# Fitting a nanobody to a thioesterase

The starting design is a 118-residue nanobody whose three binding loops, CDR1 to CDR3, meet a helical stretch of the target, a thioesterase.

Target: MSPRKSTTQAKLAEAPVANEATGTADATSKGGSDAALFVATLDVRWRDLDAFNHVNNANYLTYLEEARLQWLKGVREWFSETAMPVLAASTLNYRQSIAWPASLHIELRRERLGNSSITLAHRIVDADDTSRLYCDGHVVLVWMNPITGKPVSLPEAIRVAANEHKSD

Starting nanobody: QVQLVQSGGGLVQAGGSLRLSCAASVRISSLISMGWYRQAPGKQRELVADIFKTGSTFYADSGKGRFTISRDNAKNTVYLQMNRLKPEDTAVYYCHAIRRSGPYTDAWGQGTQVTVSS

A model of the two together, with the target as the first chain:
Amino acid sequence: MSPRKSTTQAKLAEAPVANEATGTADATSKGGSDAALFVATLDVRWRDLDAFNHVNNANYLTYLEEARLQWLKGVREWFSETAMPVLAASTLNYRQSIAWPASLHIELRRERLGNSSITLAHRIVDADDTSRLYCDGHVVLVWMNPITGKPVSLPEAIRVAANEHKSD
Amino acid sequence: QVQLVQSGGGLVQAGGSLRLSCAASVRISSLISMGWYRQAPGKQRELVADIFKTGSTFYADSGKGRFTISRDNAKNTVYLQMNRLKPEDTAVYYCHAIRRSGPYTDAWGQGTQVTVSS
Repeated sequence: MSPRKSTTQAKLAEAPVANEATGTADATSKGGSDAALFVATLDVRWRDLDAFNHVNNANYLTYLEEARLQWLKGVREWFSETAMPVLAASTLNYRQSIAWPASLHIELRRERLGNSSITLAHRIVDADDTSRLYCDGHVVLVWMNPITGKPVSLPEAIRVAANEHKSD
Repeated sequence: QVQLVQSGGGLVQAGGSLRLSCAASVRISSLISMGWYRQAPGKQRELVADIFKTGSTFYADSGKGRFTISRDNAKNTVYLQMNRLKPEDTAVYYCHAIRRSGPYTDAWGQGTQVTVSS
């Protein structure tokens, strides 16, 4: 019944950057720091829900993008005309449905740094009960030159920020 | 090409209030986020507040509890209400917006001076 190796294969086969991020397997064992790089907070909106009082699965991607942007916007020069981040891969494991009302913490952790990429592990948990895990997974961001279509080295500010951790 | 036009700002005594406005040339409901940065002399530009497409807001610690960001979709305008202003809030304030049309693109307002006298 679980047809599921094909989903895993398709993700890896269809995401060349994800294949380049061989550290996906490493990240679970190596993980860099246990401390979160950033924790975003947001409240679920009624409009995020499907007809069954559950957050629509597509909105999880929106929440994760907001969390990344909250972190990135604190980094001076996180992109430029010649170095723009692109989401190259995303893996989401839906653990529990999110109902309204809810407040969420979205934890981002550095899983891997490549020459042109960063892999961020993420967890979406309830803000009032952090043992309640709604979603986990990771995303791969690649910095690209939008004119040439080729990857470029990570901006130094990103590499520095990715190696910083919150005290505690 | 998003264009952002700022208004508001100026000189105010400590403890006072100001409201900054930023009007966008496109529907702000189509933008991922709009928000405000500030840059004090000799300092790096820093995020002050953001409002996202979903309605979520973010406030930097320096203004949390004193600043409120809001939006009016009908007027394509975002506002920053700044209360209980301190001399440390003196800076040029810049409106910023992010749109995603594949890669991210952004736009900045022209900047407005806020000066808080002690």

Numbering is sequential along each chain, not by an antibody scheme. The binder's Ser33, Tyr37 and Asp50 gather around target Lys73, while its Phe52 lies against Glu66, Leu69 and Gln70. Binder Thr54 and Ser56 hydrogen-bond to Glu66, and CDR3 reaches Glu65 and a hydrophobic patch around Trp78.

No experiment stands behind these structures or outcomes; all are computed predictions. Every change is in the binder, and each mutant is compared with the template, the best design so far.

## Around target Lys73 and Glu66

After S33Y+F58K, does predicted binding go down?

Prediction: Yes, sharply. In the template, binder Ser33 hydrogen-bonds to target Lys73, and Phe58 rests on Gln70. The mutant has no reliable pose. Tyrosine may crowd the lysine, or Lys58 may be a poor substitute for a flat ring.

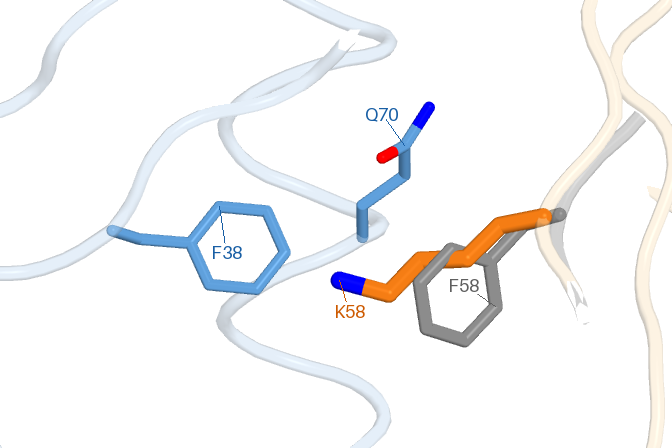
F58K is overlaid on the template's pose near Phe38 and Gln70, with the old side chain gray, the new one orange and target residues blue. The close-ups each come from a single predicted structure, whose polar contacts are dashed; only those that persist from model to model count as bonds in the text.

Does S33F+I98T improve modelled binding, or is it a liability?

Prediction: It is a large liability, with no dependable placement. Phenylalanine cannot make Ser33's hydrogen bond, and threonine offers less hydrophobic surface than Ile98, which lies against target Lys73 and Trp78. Either loss could matter.

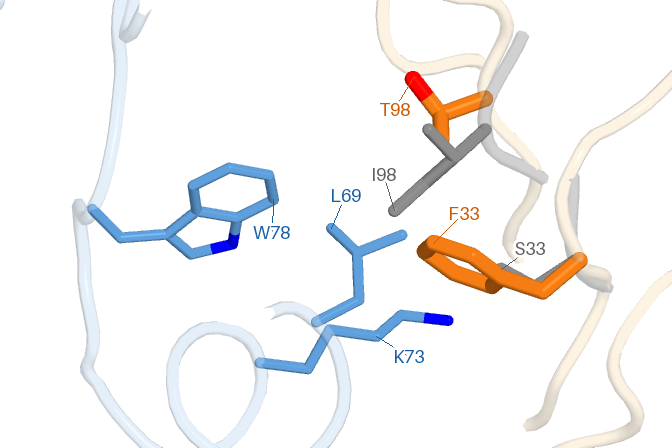
S33F+I98T is overlaid on the template's pose beside target Leu69, Lys73 and Trp78.

If S56D+R100V were built, would it be expected to beat the template?

Prediction: Probably not; it falls far short, and its pose is uncertain. Valine cannot keep binder Arg100's salt bridge to target Glu65. Asp56 also puts negative charge where serine bonded to Glu66, so both changes plausibly clash with this acidic surface's preferences.

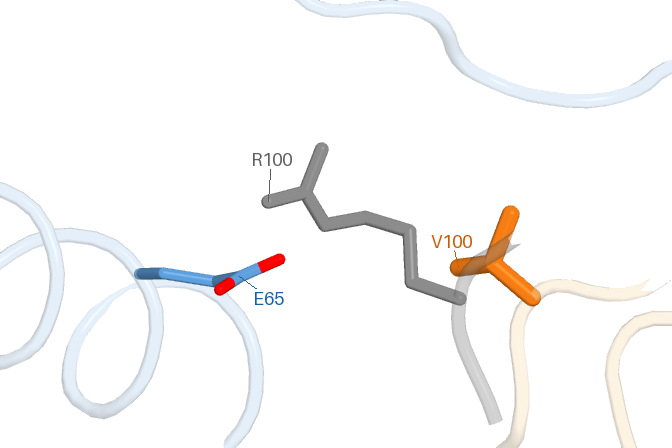
R100V is overlaid on the template's pose beside target Glu65.

Does S33N+G55N compromise predicted binding?

Prediction: Yes, severely. Asparagine could in principle replace Ser33's bond to target Lys73, and Gly55 only grazes Arg45, yet no convincing pose emerges. The contacts leave this unexplained, though the CDR2 turn may need glycine's flexibility.

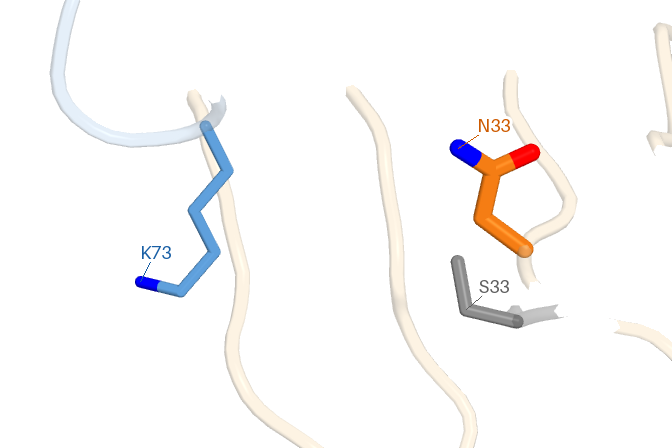
S33N is shown with target Lys73.

With S56F+D106G, does computed binding fall?

Prediction: Yes, it falls. Binder position 56 trades its hydrogen bond to target Glu66 for packing on Gln70, and Gly106 gives up aspartate's contact with Phe79. Arg100 and Tyr104 also lose their polar links to Glu65. New contacts from Gln44 to target Glu77 and Ile98 to Leu69 apparently cannot compensate.

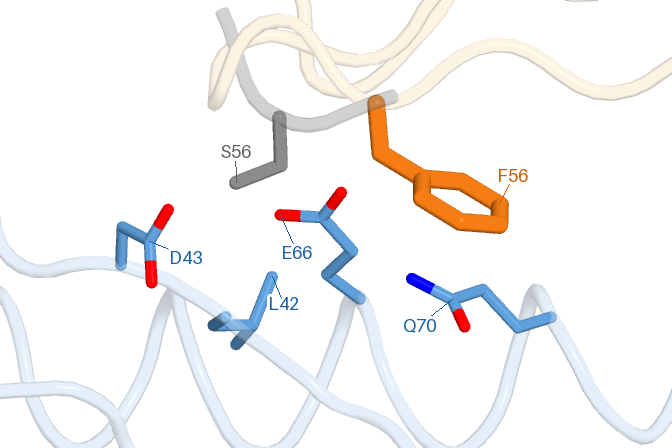
S56F is shown among target Leu42, Asp43, Glu66 and Gln70.

Is D50Y+F52V a help or a liability in the model?

Prediction: A major liability, leaving no trustworthy pose. Tyrosine removes the charge that pairs binder Asp50 with target Lys73, and valine is probably too short to cover Glu66, Leu69 and Gln70 as Phe52 does.

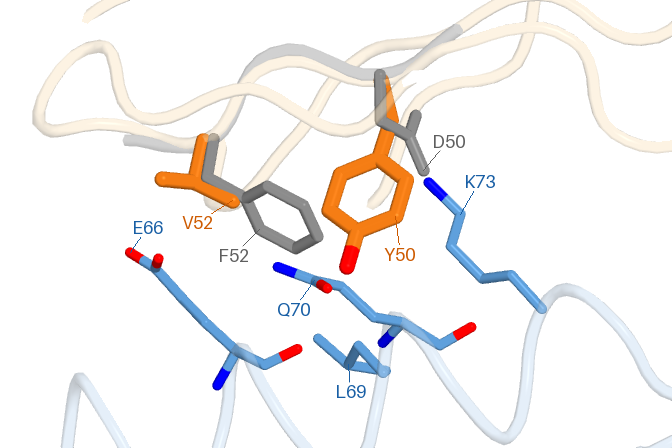
D50Y+F52V is overlaid on the template's pose against target Glu66, Leu69, Gln70 and Lys73.

## Along target Glu65, Leu69 and Trp78

Would S29D+I32L, once built, be expected to outbind the template?

Prediction: Most likely, and by a wide margin. Binder Ile32 only brushes target Glu65 and Leu69, whereas Leu32 settles against both. Leucine branches farther from the backbone, which may suit this spot. Position 29 has no steady contact before or after, but the two changes are not tested apart. This mutant becomes the template.

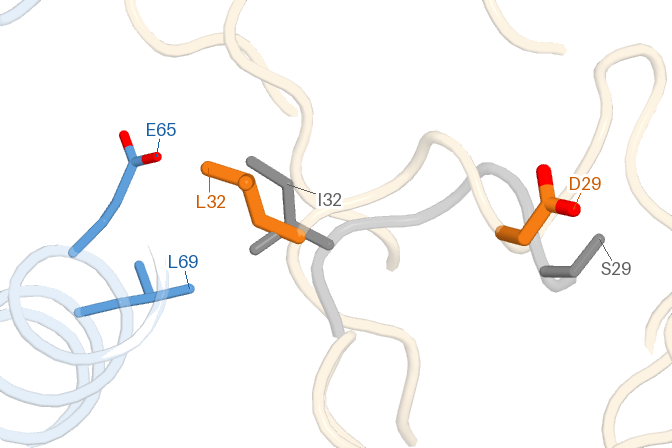
S29D+I32L is shown with target Glu65 and Leu69.

Does D50Q+K53W weaken modelled binding?

Prediction: Yes, greatly, and the placement becomes uncertain. Neutral glutamine cannot keep Asp50's salt bridge to target Lys73. Lys53 hardly meets target Arg45, so little contact is at stake there, but tryptophan's bulk may be hard to accommodate.

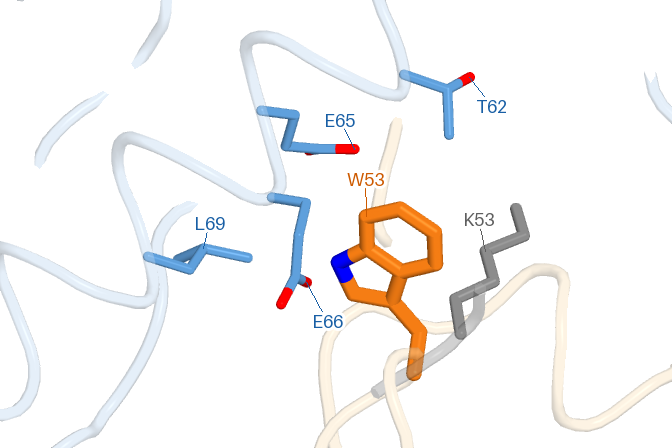
K53W is shown near target Thr62, Glu65, Glu66 and Leu69.

After R100L+D106F, does predicted binding drop?

Prediction: Yes, it drops. Binder Phe106 extends aspartate's contact with target Phe79 to Trp78 and Met84, but Leu100 loses the salt bridge and scarcely reaches Glu65. Phe52 also leaves target Leu69, and Tyr104 leaves Trp78. These losses seem to outweigh the added packing.

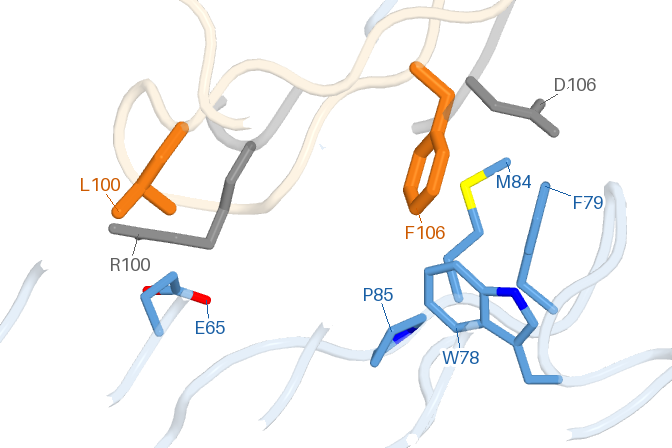
R100L+D106F is shown with target Glu65, Trp78, Phe79, Met84 and Pro85.

Does S56T+Y104F help computed binding or hurt it?

Prediction: It hurts. In this template, binder Tyr104 hydrogen-bonds to target Glu65, lies on Trp78 and Pro85, and bonds backbone to backbone with Pro85. Phe104 merely skims Met84. The binder shifts, and position 56 switches from Glu66 to the backbone of target Thr41. Tyrosine's hydroxyl may have been holding the ring in place.

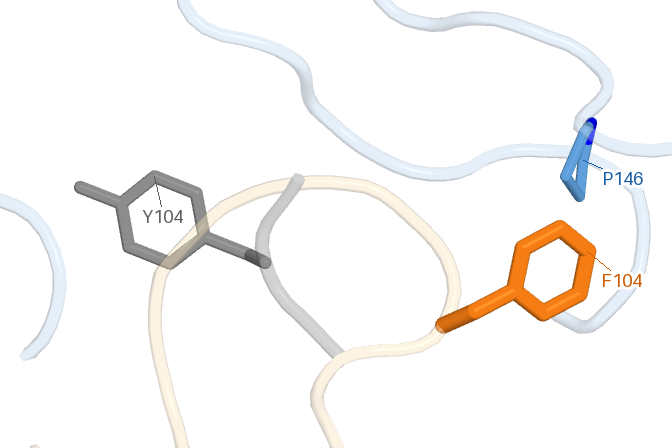
Y104F is shown near target Pro146, with the template overlaid on the new pose.

If S33D+Y104W were made, would it be expected to surpass the template?

Prediction: Most likely, yes. Ser33 now has only faint contact with target Leu69 and Lys73; Asp33 presses against the former and forms a salt bridge with the latter. Binder Trp104 keeps a hydrogen bond to Glu65 and its packing on Trp78 and Pro85, adding Glu65, Leu69 and Leu72, though the backbone bond goes. Either change could drive the gain, and both enter the template.

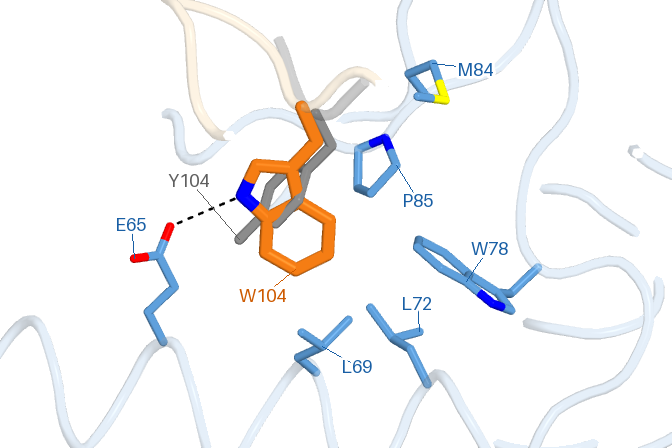
Y104W is shown among target Glu65, Leu69, Leu72, Trp78, Met84 and Pro85, with the previous binder overlaid on the new pose.

## CDR2 and the flanking contacts

Does T54S+D106M compromise predicted binding?

Prediction: No, it is an improvement. Binder Ser54 retains threonine's hydrogen bonds to target Glu66 while shedding its packing on Arg45 and Glu66. Met106 spreads over Trp78, Phe79 and Met84, an oily surface that should suit it better than aspartate. The pose shifts, with Gln44 bonding to target Glu77 and Ile98 reaching Leu69. Both changes are carried forward.

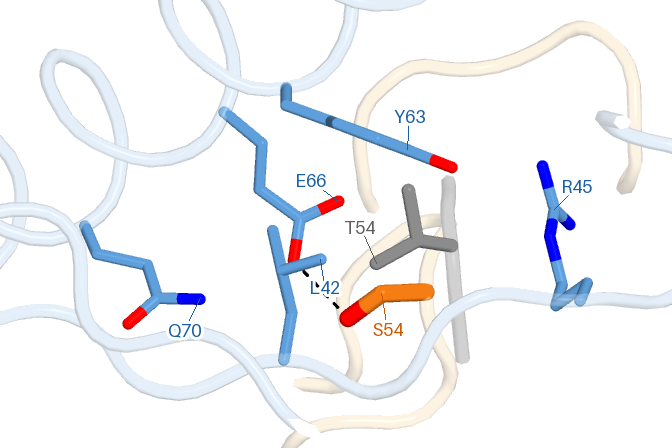
T54S is shown among target Leu42, Arg45, Tyr63, Glu66 and Gln70.

With F52H+S56Q, does modelled binding decline?

Prediction: Yes, steeply, with no credible pose. Binder Phe52 spans target Glu66, Leu69, Gln70 and Lys73, and histidine is smaller and more polar. Glutamine may also be too long to reproduce Ser56's present bond to the Thr41 backbone.

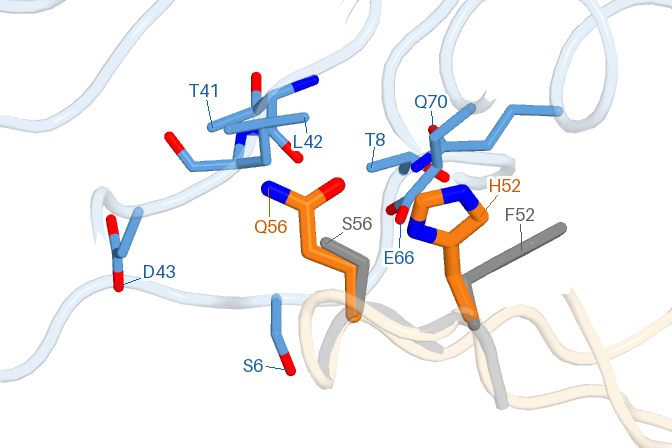
F52H+S56Q is overlaid on the template's pose near target Thr41, Glu66 and Gln70.

Is F52W+Y59E an asset or a liability for computed binding?

Prediction: A large liability. Binder Trp52 still covers target Glu66, Leu69 and Gln70, losing only Lys73, and position 59 has no steady contact either way. The contacts do not account for so large a drop.

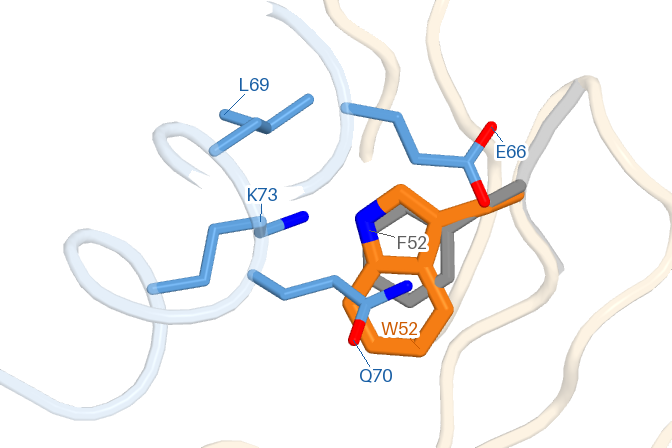
F52W is shown against target Glu66, Leu69, Gln70 and Lys73.

Assuming S54T+M106F were built, would it be expected to beat the template?

Prediction: Probably not; it falls short. Binder Thr54 keeps the bonds to target Glu66 and adds packing there, while Phe106 touches the same three residues as methionine. No lost contact explains this, though a flexible methionine may fit the patch better than a rigid ring.

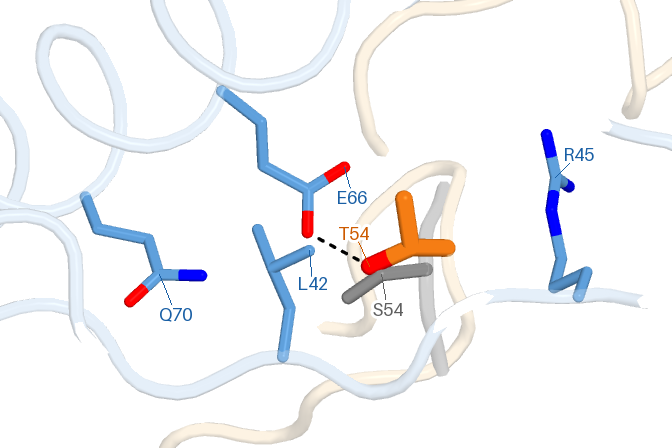
S54T is shown among target Leu42, Arg45, Glu66 and Gln70.

Does L32G+S54R undermine predicted binding?

Prediction: Yes, heavily. Gly32 abandons leucine's packing on target Glu65 and Leu69. Arg54 gains a salt bridge to target Asp48 and several other contacts, but loses serine's bonds to Glu66 and brings its positive charge close to Arg45. As the binder shifts, Trp104 loses its bond to Glu65 and Met106 leaves Trp78, suggesting that the new contacts come at the expense of better ones.

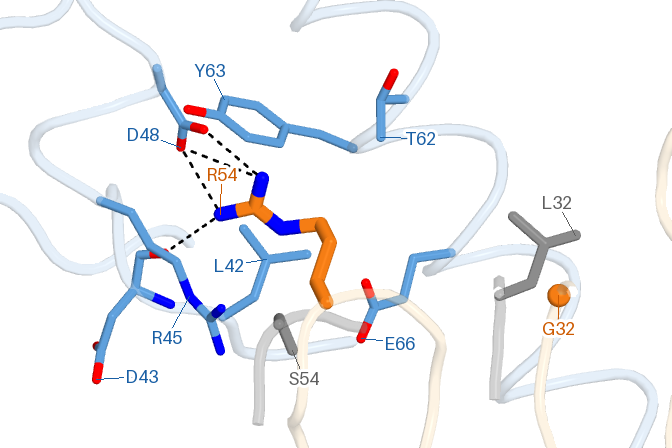
L32G+S54R is shown with target Arg45, Asp48, Thr62, Tyr63 and Glu66.

## What the target wants

The best design combines S29D+I32L+S33D+T54S+Y104W+D106M. It is predicted to bind far better than the start, with a confidently modelled interface in which binder Asp29 also forms a salt bridge with target Arg47.

Final nanobody: QVQLVQSGGGLVQAGGSLRLSCAASVRIDSLLDMGWYRQAPGKQRELVADIFKSGSTFYADSGKGRFTISRDNAKNTVYLQMNRLKPEDTAVYYCHAIRRSGPWTMAWGQGTQVTVSS

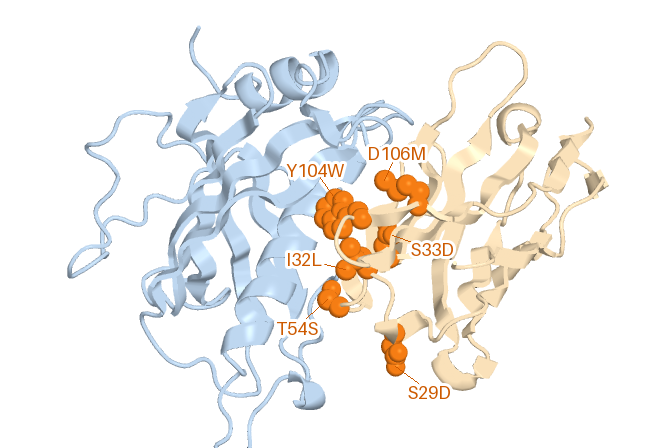
The final complex shows the target in pale blue, the binder in pale orange and the changed side chains as orange spheres.

Because changes come in pairs, each preference is an inference. The predictions favor matched charges: binder Asp33 and Asp50 around target Lys73, and Arg100 opposite Glu65. They favor hydrophobic cover for target Leu69 from binder Leu32, Phe52 and Ile98. At the Trp78 patch, they favor Trp104, which both packs and donates a hydrogen bond, alongside a flexible Met106. Small serines at binder positions 54 and 56 suit target Glu66 and the Thr41 backbone.

The predictions disfavor mutants that put an aromatic ring at binder position 33, remove the charge at 50 or 100, replace Phe52 or Ser56, strip the hydrogen-bond donor from 104, or combine glycine at 32 with arginine at 54.